The target is the DnaJ homolog subfamily C member 24-like protein of the lancelet Branchiostoma. Its site combines acidic strands and loops with a short acidic helix, a hydrophobic patch and a cysteine-rich loop.

Target sequence: MGAEFTGQIPDLYCLLQVPKGASYEELKQSYQRLVLKYHPDKIDRHQSPEDQAAAQDMFVAVDKAWKTLGDPTLRKEYDARLNEKTVSQEFPVDEEITLADMDYDEDEGVYSYPCRCGDDYSVCEDEVGDGRDMVICCSTCSLTVRVQCVSSMNEQDDTHHQEESR

The starting design is a helical minibinder of 90 residues: SNENERLRILFKKHPKSPQAKRFKIKFLKLQARLAKKAKNIKRMIRDVKASGGDKILQQKLYIAIMNYPSHSRYFRKTVKIMLKWFKENQ

This is the structural model for those sequences.
Amino acid sequence: MGAEFTGQIPDLYCLLQVPKGASYEELKQSYQRLVLKYHPDKIDRHQSPEDQAAAQDMFVAVDKAWKTLGDPTLRKEYDARLNEKTVSQEFPVDEEITLADMDYDEDEGVYSYPCRCGDDYSVCEDEVGDGRDMVICCSTCSLTVRVQCVSSMNEQDDTHHQEESR
Amino acid sequence: SNENERLRILFKKHPKSPQAKRFKIKFLKLQARLAKKAKNIKRMIRDVKASGGDKILQQKLYIAIMNYPSHSRYFRKTVKIMLKWFKENQ
């Protein structure tokens, strides 16, 4: 049973930094990359003890996510449970804004919006959906905003500008 | 990737150029964004554990994890911008 994970971390695909429809090879490649990144032998000794412990926690979490998503039977079970919970999710947010309210940095390809905590909400333009709303968490606190993109057929809402390699 | 290889060559051959310096600054900014988000996720994991699995805190943690940008997407976008800039300023 997935009790040890489903009660603590909400989305295993998020932990492996892949989309929910990811192929087995995409899952495996992300797992291998993350394990190497957070492997105890790779922990930067110049970081604080707290940051070193955080890397160890992430290593353990990534490994647990892989034990579920890397097994086809357990993955199927997890997907079924995930779909049961989130067919149409209404999430309470602390503020609602539009994409036009956000600052766009063309050089970095990042949208940002100031948080009342003094930091910002940020999202890479590659992560902005084609007219669907999204929820963004502040970079340093737990405040959230919903970014509404769909209902205003706005010409500035062309968020898929990626410059091609030259 | 070809963009990463071109950047490594630039830093190897011209490490003190204004172009290499600007890329280093943009790369450090991207690393700082990722470090802030990772630190916040660590804190939120602790908050969820301390609360005994509070559902609202779990949902906020889920959102923060989903907002954590793919390392390859951020890095690839930044590399494309830097390589285009280097090409235009040679």

Every structure and every effect on binding described here is computed, not measured. Each round alters the current lead, meaning the best binder so far.

## Round 1: N40->W

Binder N40, in helix 2, hydrogen-bonds to the backbone of target C138 and C141. Changing it to tryptophan is predicted to weaken binding. No reliable pose emerges, plausibly because the bulky ring cannot reproduce the small amide's fit against this loop.

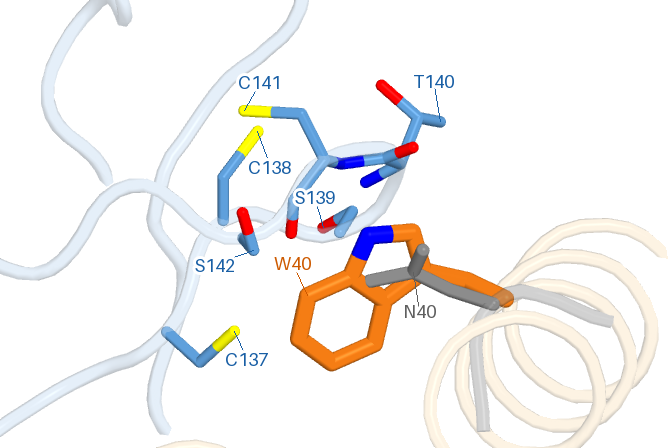
N40->W overlaid on the earlier pose near target C138 and C141, with the old side chain gray, the new one orange and target residues blue. Throughout, dashed lines are the polar contacts of just the one model drawn; the description keeps to bonds found in a majority of the models.

## Round 2: K60->R and I81->M

In binder helix 3, K60 forms a salt bridge with target D94 and a hydrogen bond to the S142 backbone; I81 has no lasting contact. Computed binding goes up sharply, and this variant becomes the current lead.

R60 keeps the same partners, while a shifted pose adds hydrogen bonds from binder K37 and S70 to target S139 and E127, respectively. Arginine's broad charged group may hold both its partners more easily, although this round cannot separate the changes.

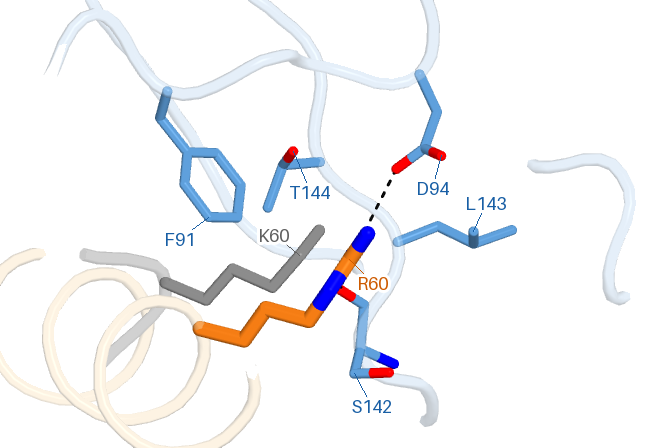
K60->R beside target D94 and S142.

## Round 3: K26->R

Binder K26 rests against target D107 and E108. With arginine there, computed binding stays level, so the current lead stands. R26 adds a salt bridge to target E125, perhaps too exposed to water to contribute much.

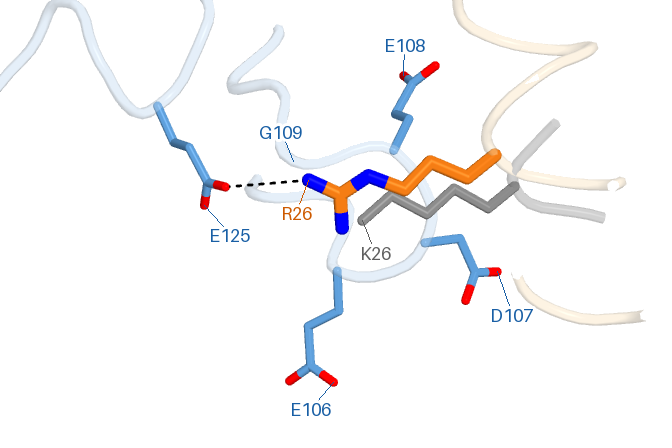
K26->R beside target D107, E108 and E125.

## Round 4: R60->K and M82->Q

Binder R60 engages target D94 and S142, whereas M82 has no regular partner. The variant is predicted to bind far more weakly. K60 keeps the backbone bond but here lacks the D94 salt bridge, and the hydrogen bonds gained in round 2 disappear. Both rounds suggest a preference for arginine, though M82->Q may also disturb the binder's fold.

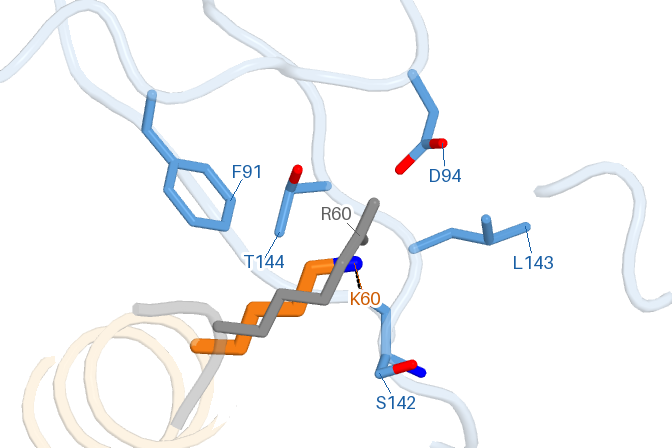
R60->K beside target F91, D94 and S142.

## Round 5: L30->R and K77->Y

Binder L30 grazes target E108 and V110, and binder K77 pairs with target D126. Together the changes strongly underperform in silico. The binder shifts, leaving R30 only brushing target C124, D126 and E127, and Y77 without a stable partner. The lost salt bridge or the new charge at position 30 could be responsible.

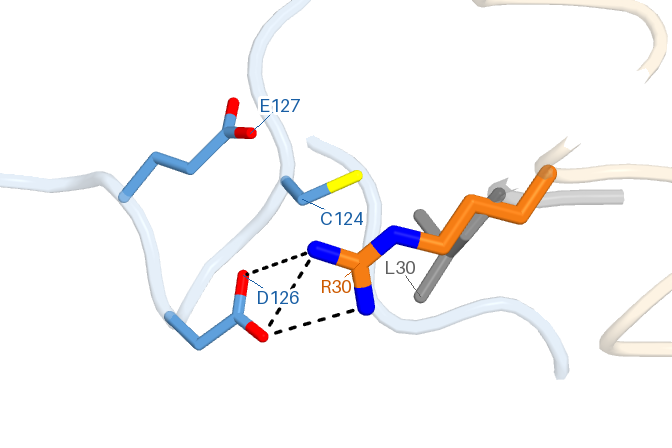
L30->R near target C124, D126 and E127, with the old binder overlaid on the new pose.

## Round 6: I56->D

Binder I56 makes no consistent contact with the target. Aspartate here is predicted to strengthen binding, and it joins the current lead. D56 only skims target P92, but the pose adjusts so that binder Q59, R60 and I63 all lie against that proline. The benefit probably comes from this repositioning.

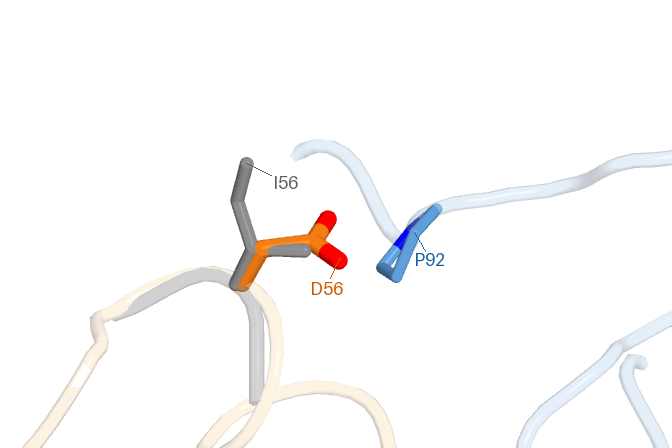
I56->D near target P92, with the old binder overlaid on the new pose.

## Round 7: K26->R and Q59->K

Binder K26 contacts target D107 and E108, and binder Q59 contacts target P92. Predicted binding is essentially unchanged, and neither change is kept. R26 adds a hydrogen bond to the D107 backbone, while K59 stays on P92. Both positions seem to tolerate another long polar side chain.

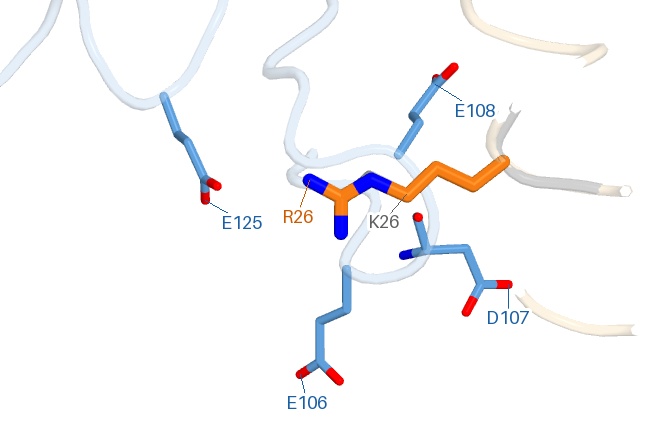
K26->R near target D107 and E108, with the old binder overlaid on the new pose.

## Round 8: Y62->F and N67->V

Binder Y62 leans on target F91, and binder N67 hydrogen-bonds to the backbone of target V135 and C137. Computed binding goes down steeply. In the altered pose, both new residues make only glancing contact. Valine's side chain cannot form hydrogen bonds, a likely cause, though the missing tyrosine hydroxyl may also matter.

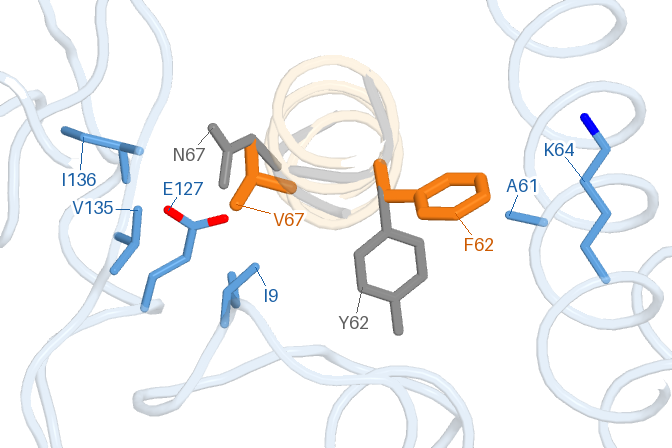
N67->V and Y62->F with target A61, E127, V135 and I136, the old binder overlaid on the new pose.

## Round 9: Q59->K and Y74->F

Binder Q59 touches target P92. Binder Y74 lies against target G109 and C124 through D126, hydrogen-bonding to E125 and the E108 backbone. The variant roughly matches the current lead in silico and is set aside. Both new residues preserve the packing, but F74 loses the hydrogen bonds, suggesting that the ring matters more than its hydroxyl.

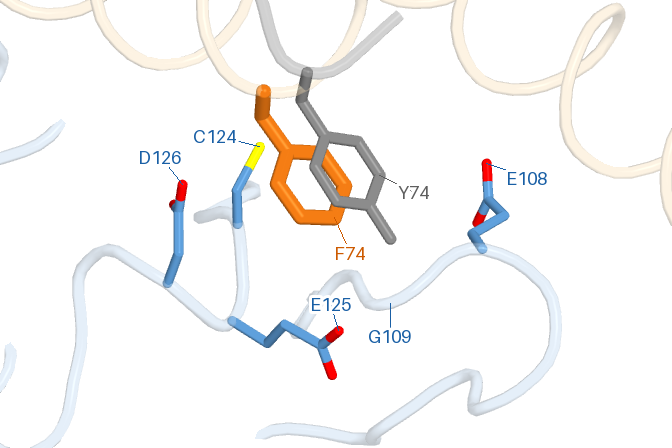
Y74->F beside target E108, G109, C124, E125 and D126.

## Round 10: R43->K and P69->Y

Binder R43 lightly touches target T140 through S142, and binder P69 has no persistent contact. Computed binding hardly moves, so the current lead remains. K43 has no steady partner, while Y69 reaches target C14 and Q17, outside the main site. Contacts lost by binder I63 and N67 may offset that gain.

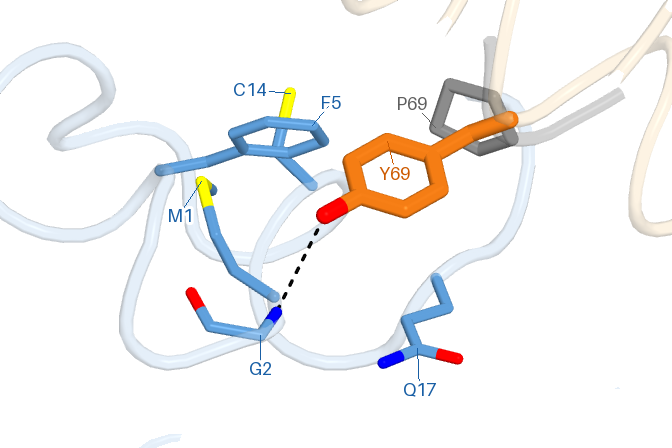
P69->Y near target C14 and Q17, with the old binder overlaid on the new pose.

## Round 11: M44->F and R60->V

Binder M44 sits against target C137 and S142, and binder R60 engages target P92, D94 and S142. The pair of changes is predicted to weaken binding greatly. The variant cannot be placed with confidence. Valine cannot form a salt bridge and rigid phenylalanine may crowd the loop, so either could be at fault.

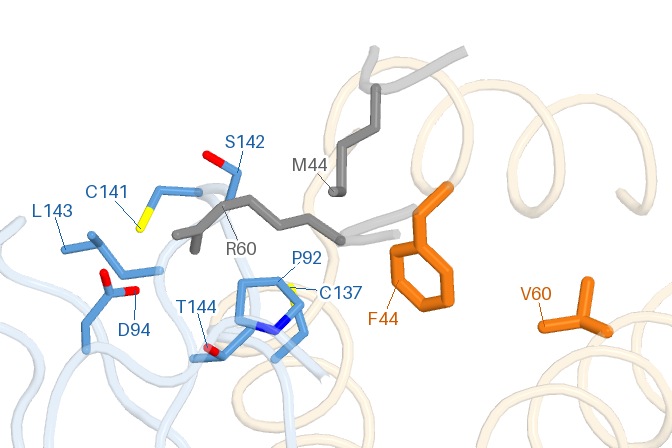
R60->V and M44->F overlaid on the earlier pose near target D94, C137 and S142.

## Round 12: I63->W and Y74->W

Binder I63 nestles among target F91, P92, V135 through C137, and T144; binder Y74 covers the area around target E125. The double tryptophan variant underperforms by a wide margin in silico. Its pose is uncertain. Overfilling the hydrophobic patch is a plausible explanation, but W74 could also fit poorly.

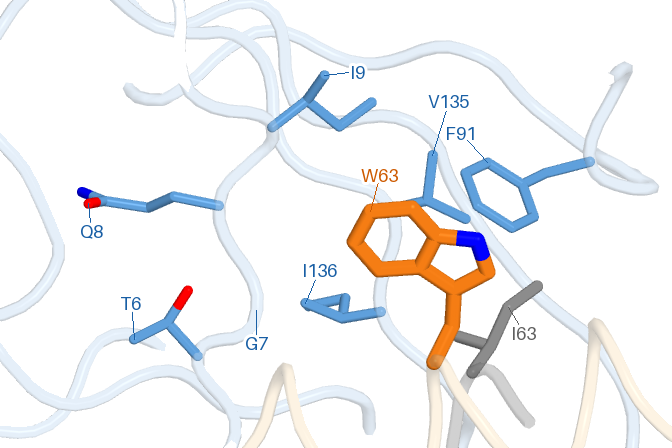
I63->W overlaid on the earlier pose near target F91, V135 and I136.

## Round 13: R73->E and Y74->I

Binder R73 has no fixed partner, while neighboring Y74 contacts target E108, G109 and C124 through D126. This variant is predicted to bind much more weakly. Neither new residue holds a contact, the pose shifts, and binder K29 loses its salt bridge to target D105. Isoleucine may be a poor substitute for a flat ring, and the acidic surface may repel E73.

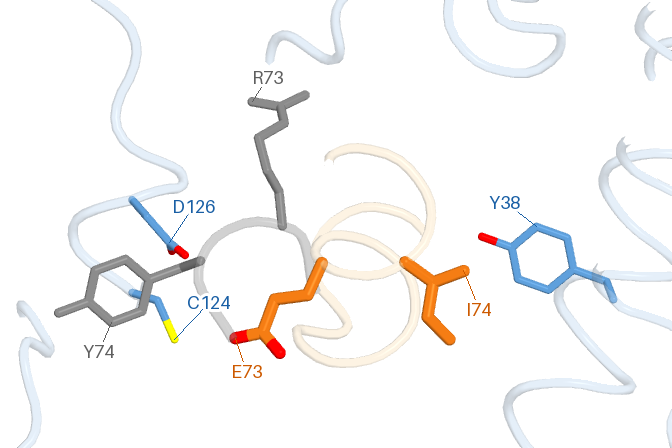
Y74->I and R73->E with target Y38, C124 and D126, the old binder overlaid on the new pose.

## Round 14: K26->R

Binder K26, still against target D107 and E108, is changed alone again, now with binder D56 present. There is no appreciable effect on computed binding, and lysine stays. The salt bridge to target E125 reappears, apparently adding little.

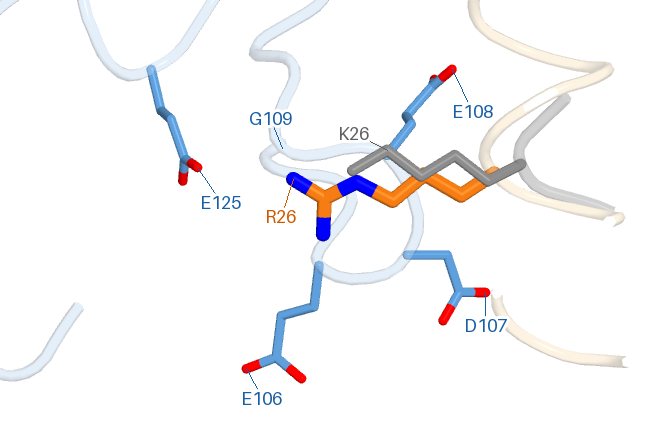
K26->R beside target D107, E108 and E125.

## Round 15: Q59->K

Binder Q59, which rests on target P92, is changed on its own. Predicted binding holds steady, leaving the current lead in place. K59 makes the same contact, which probably relies on the hydrocarbon stem both side chains share.

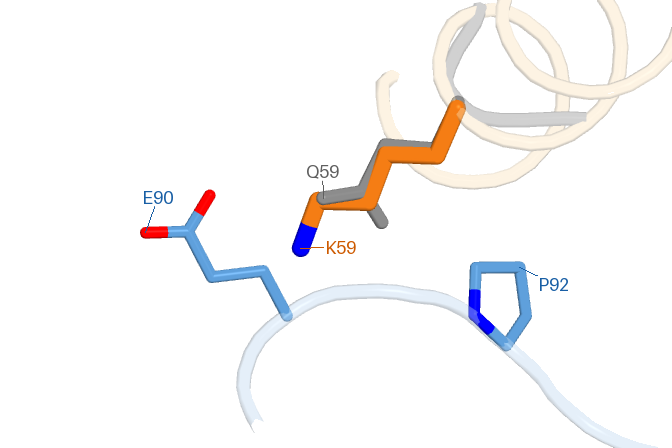
Q59->K beside target E90 and P92.

## The resulting design

The best design carries K60->R, I81->M and I56->D, and is predicted to bind far more tightly than the start.

Its sequence: SNENERLRILFKKHPKSPQAKRFKIKFLKLQARLAKKAKNIKRMIRDVKASGGDKDLQQRLYIAIMNYPSHSRYFRKTVKMMLKWFKENQ

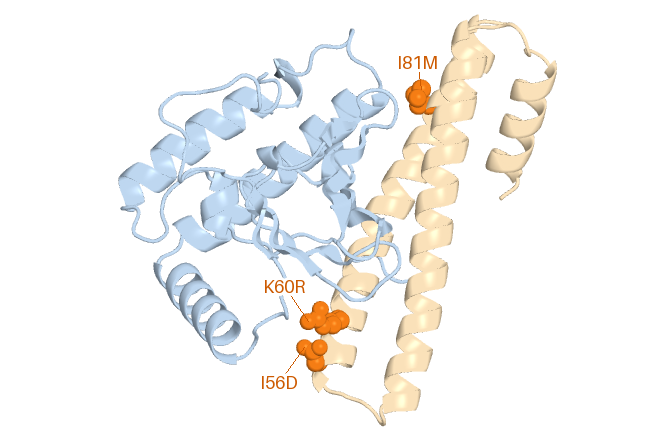
The final complex, with the target pale blue, the binder pale orange and side chains that differ from the start as orange spheres.

The predictions favor a binder that meets the target's acids with positive charge: K29, R33 and K36 in helix 2 pair with target D105, E108, D120 and D119. Arginine appears preferable at binder position 60, opposite target D94. Small amides at binder positions 40 and 67 suit the target's exposed backbone, and medium-sized hydrophobic residues at 44 and 63 suit the patch around target C137. Position 74 appears to want a tyrosine or phenylalanine ring, and aspartate is favored over isoleucine at 56. Apart from positions 40 and 56, these preferences rest on paired changes or modelled contacts alone.

Arginine at binder position 26 and lysine at 59 bring no predicted gain. The predictions argue against tryptophan at 40 and, less certainly, against extra bulk at 44 or 63, valine at 60 or 67, and removing positive charge at 73 or 77.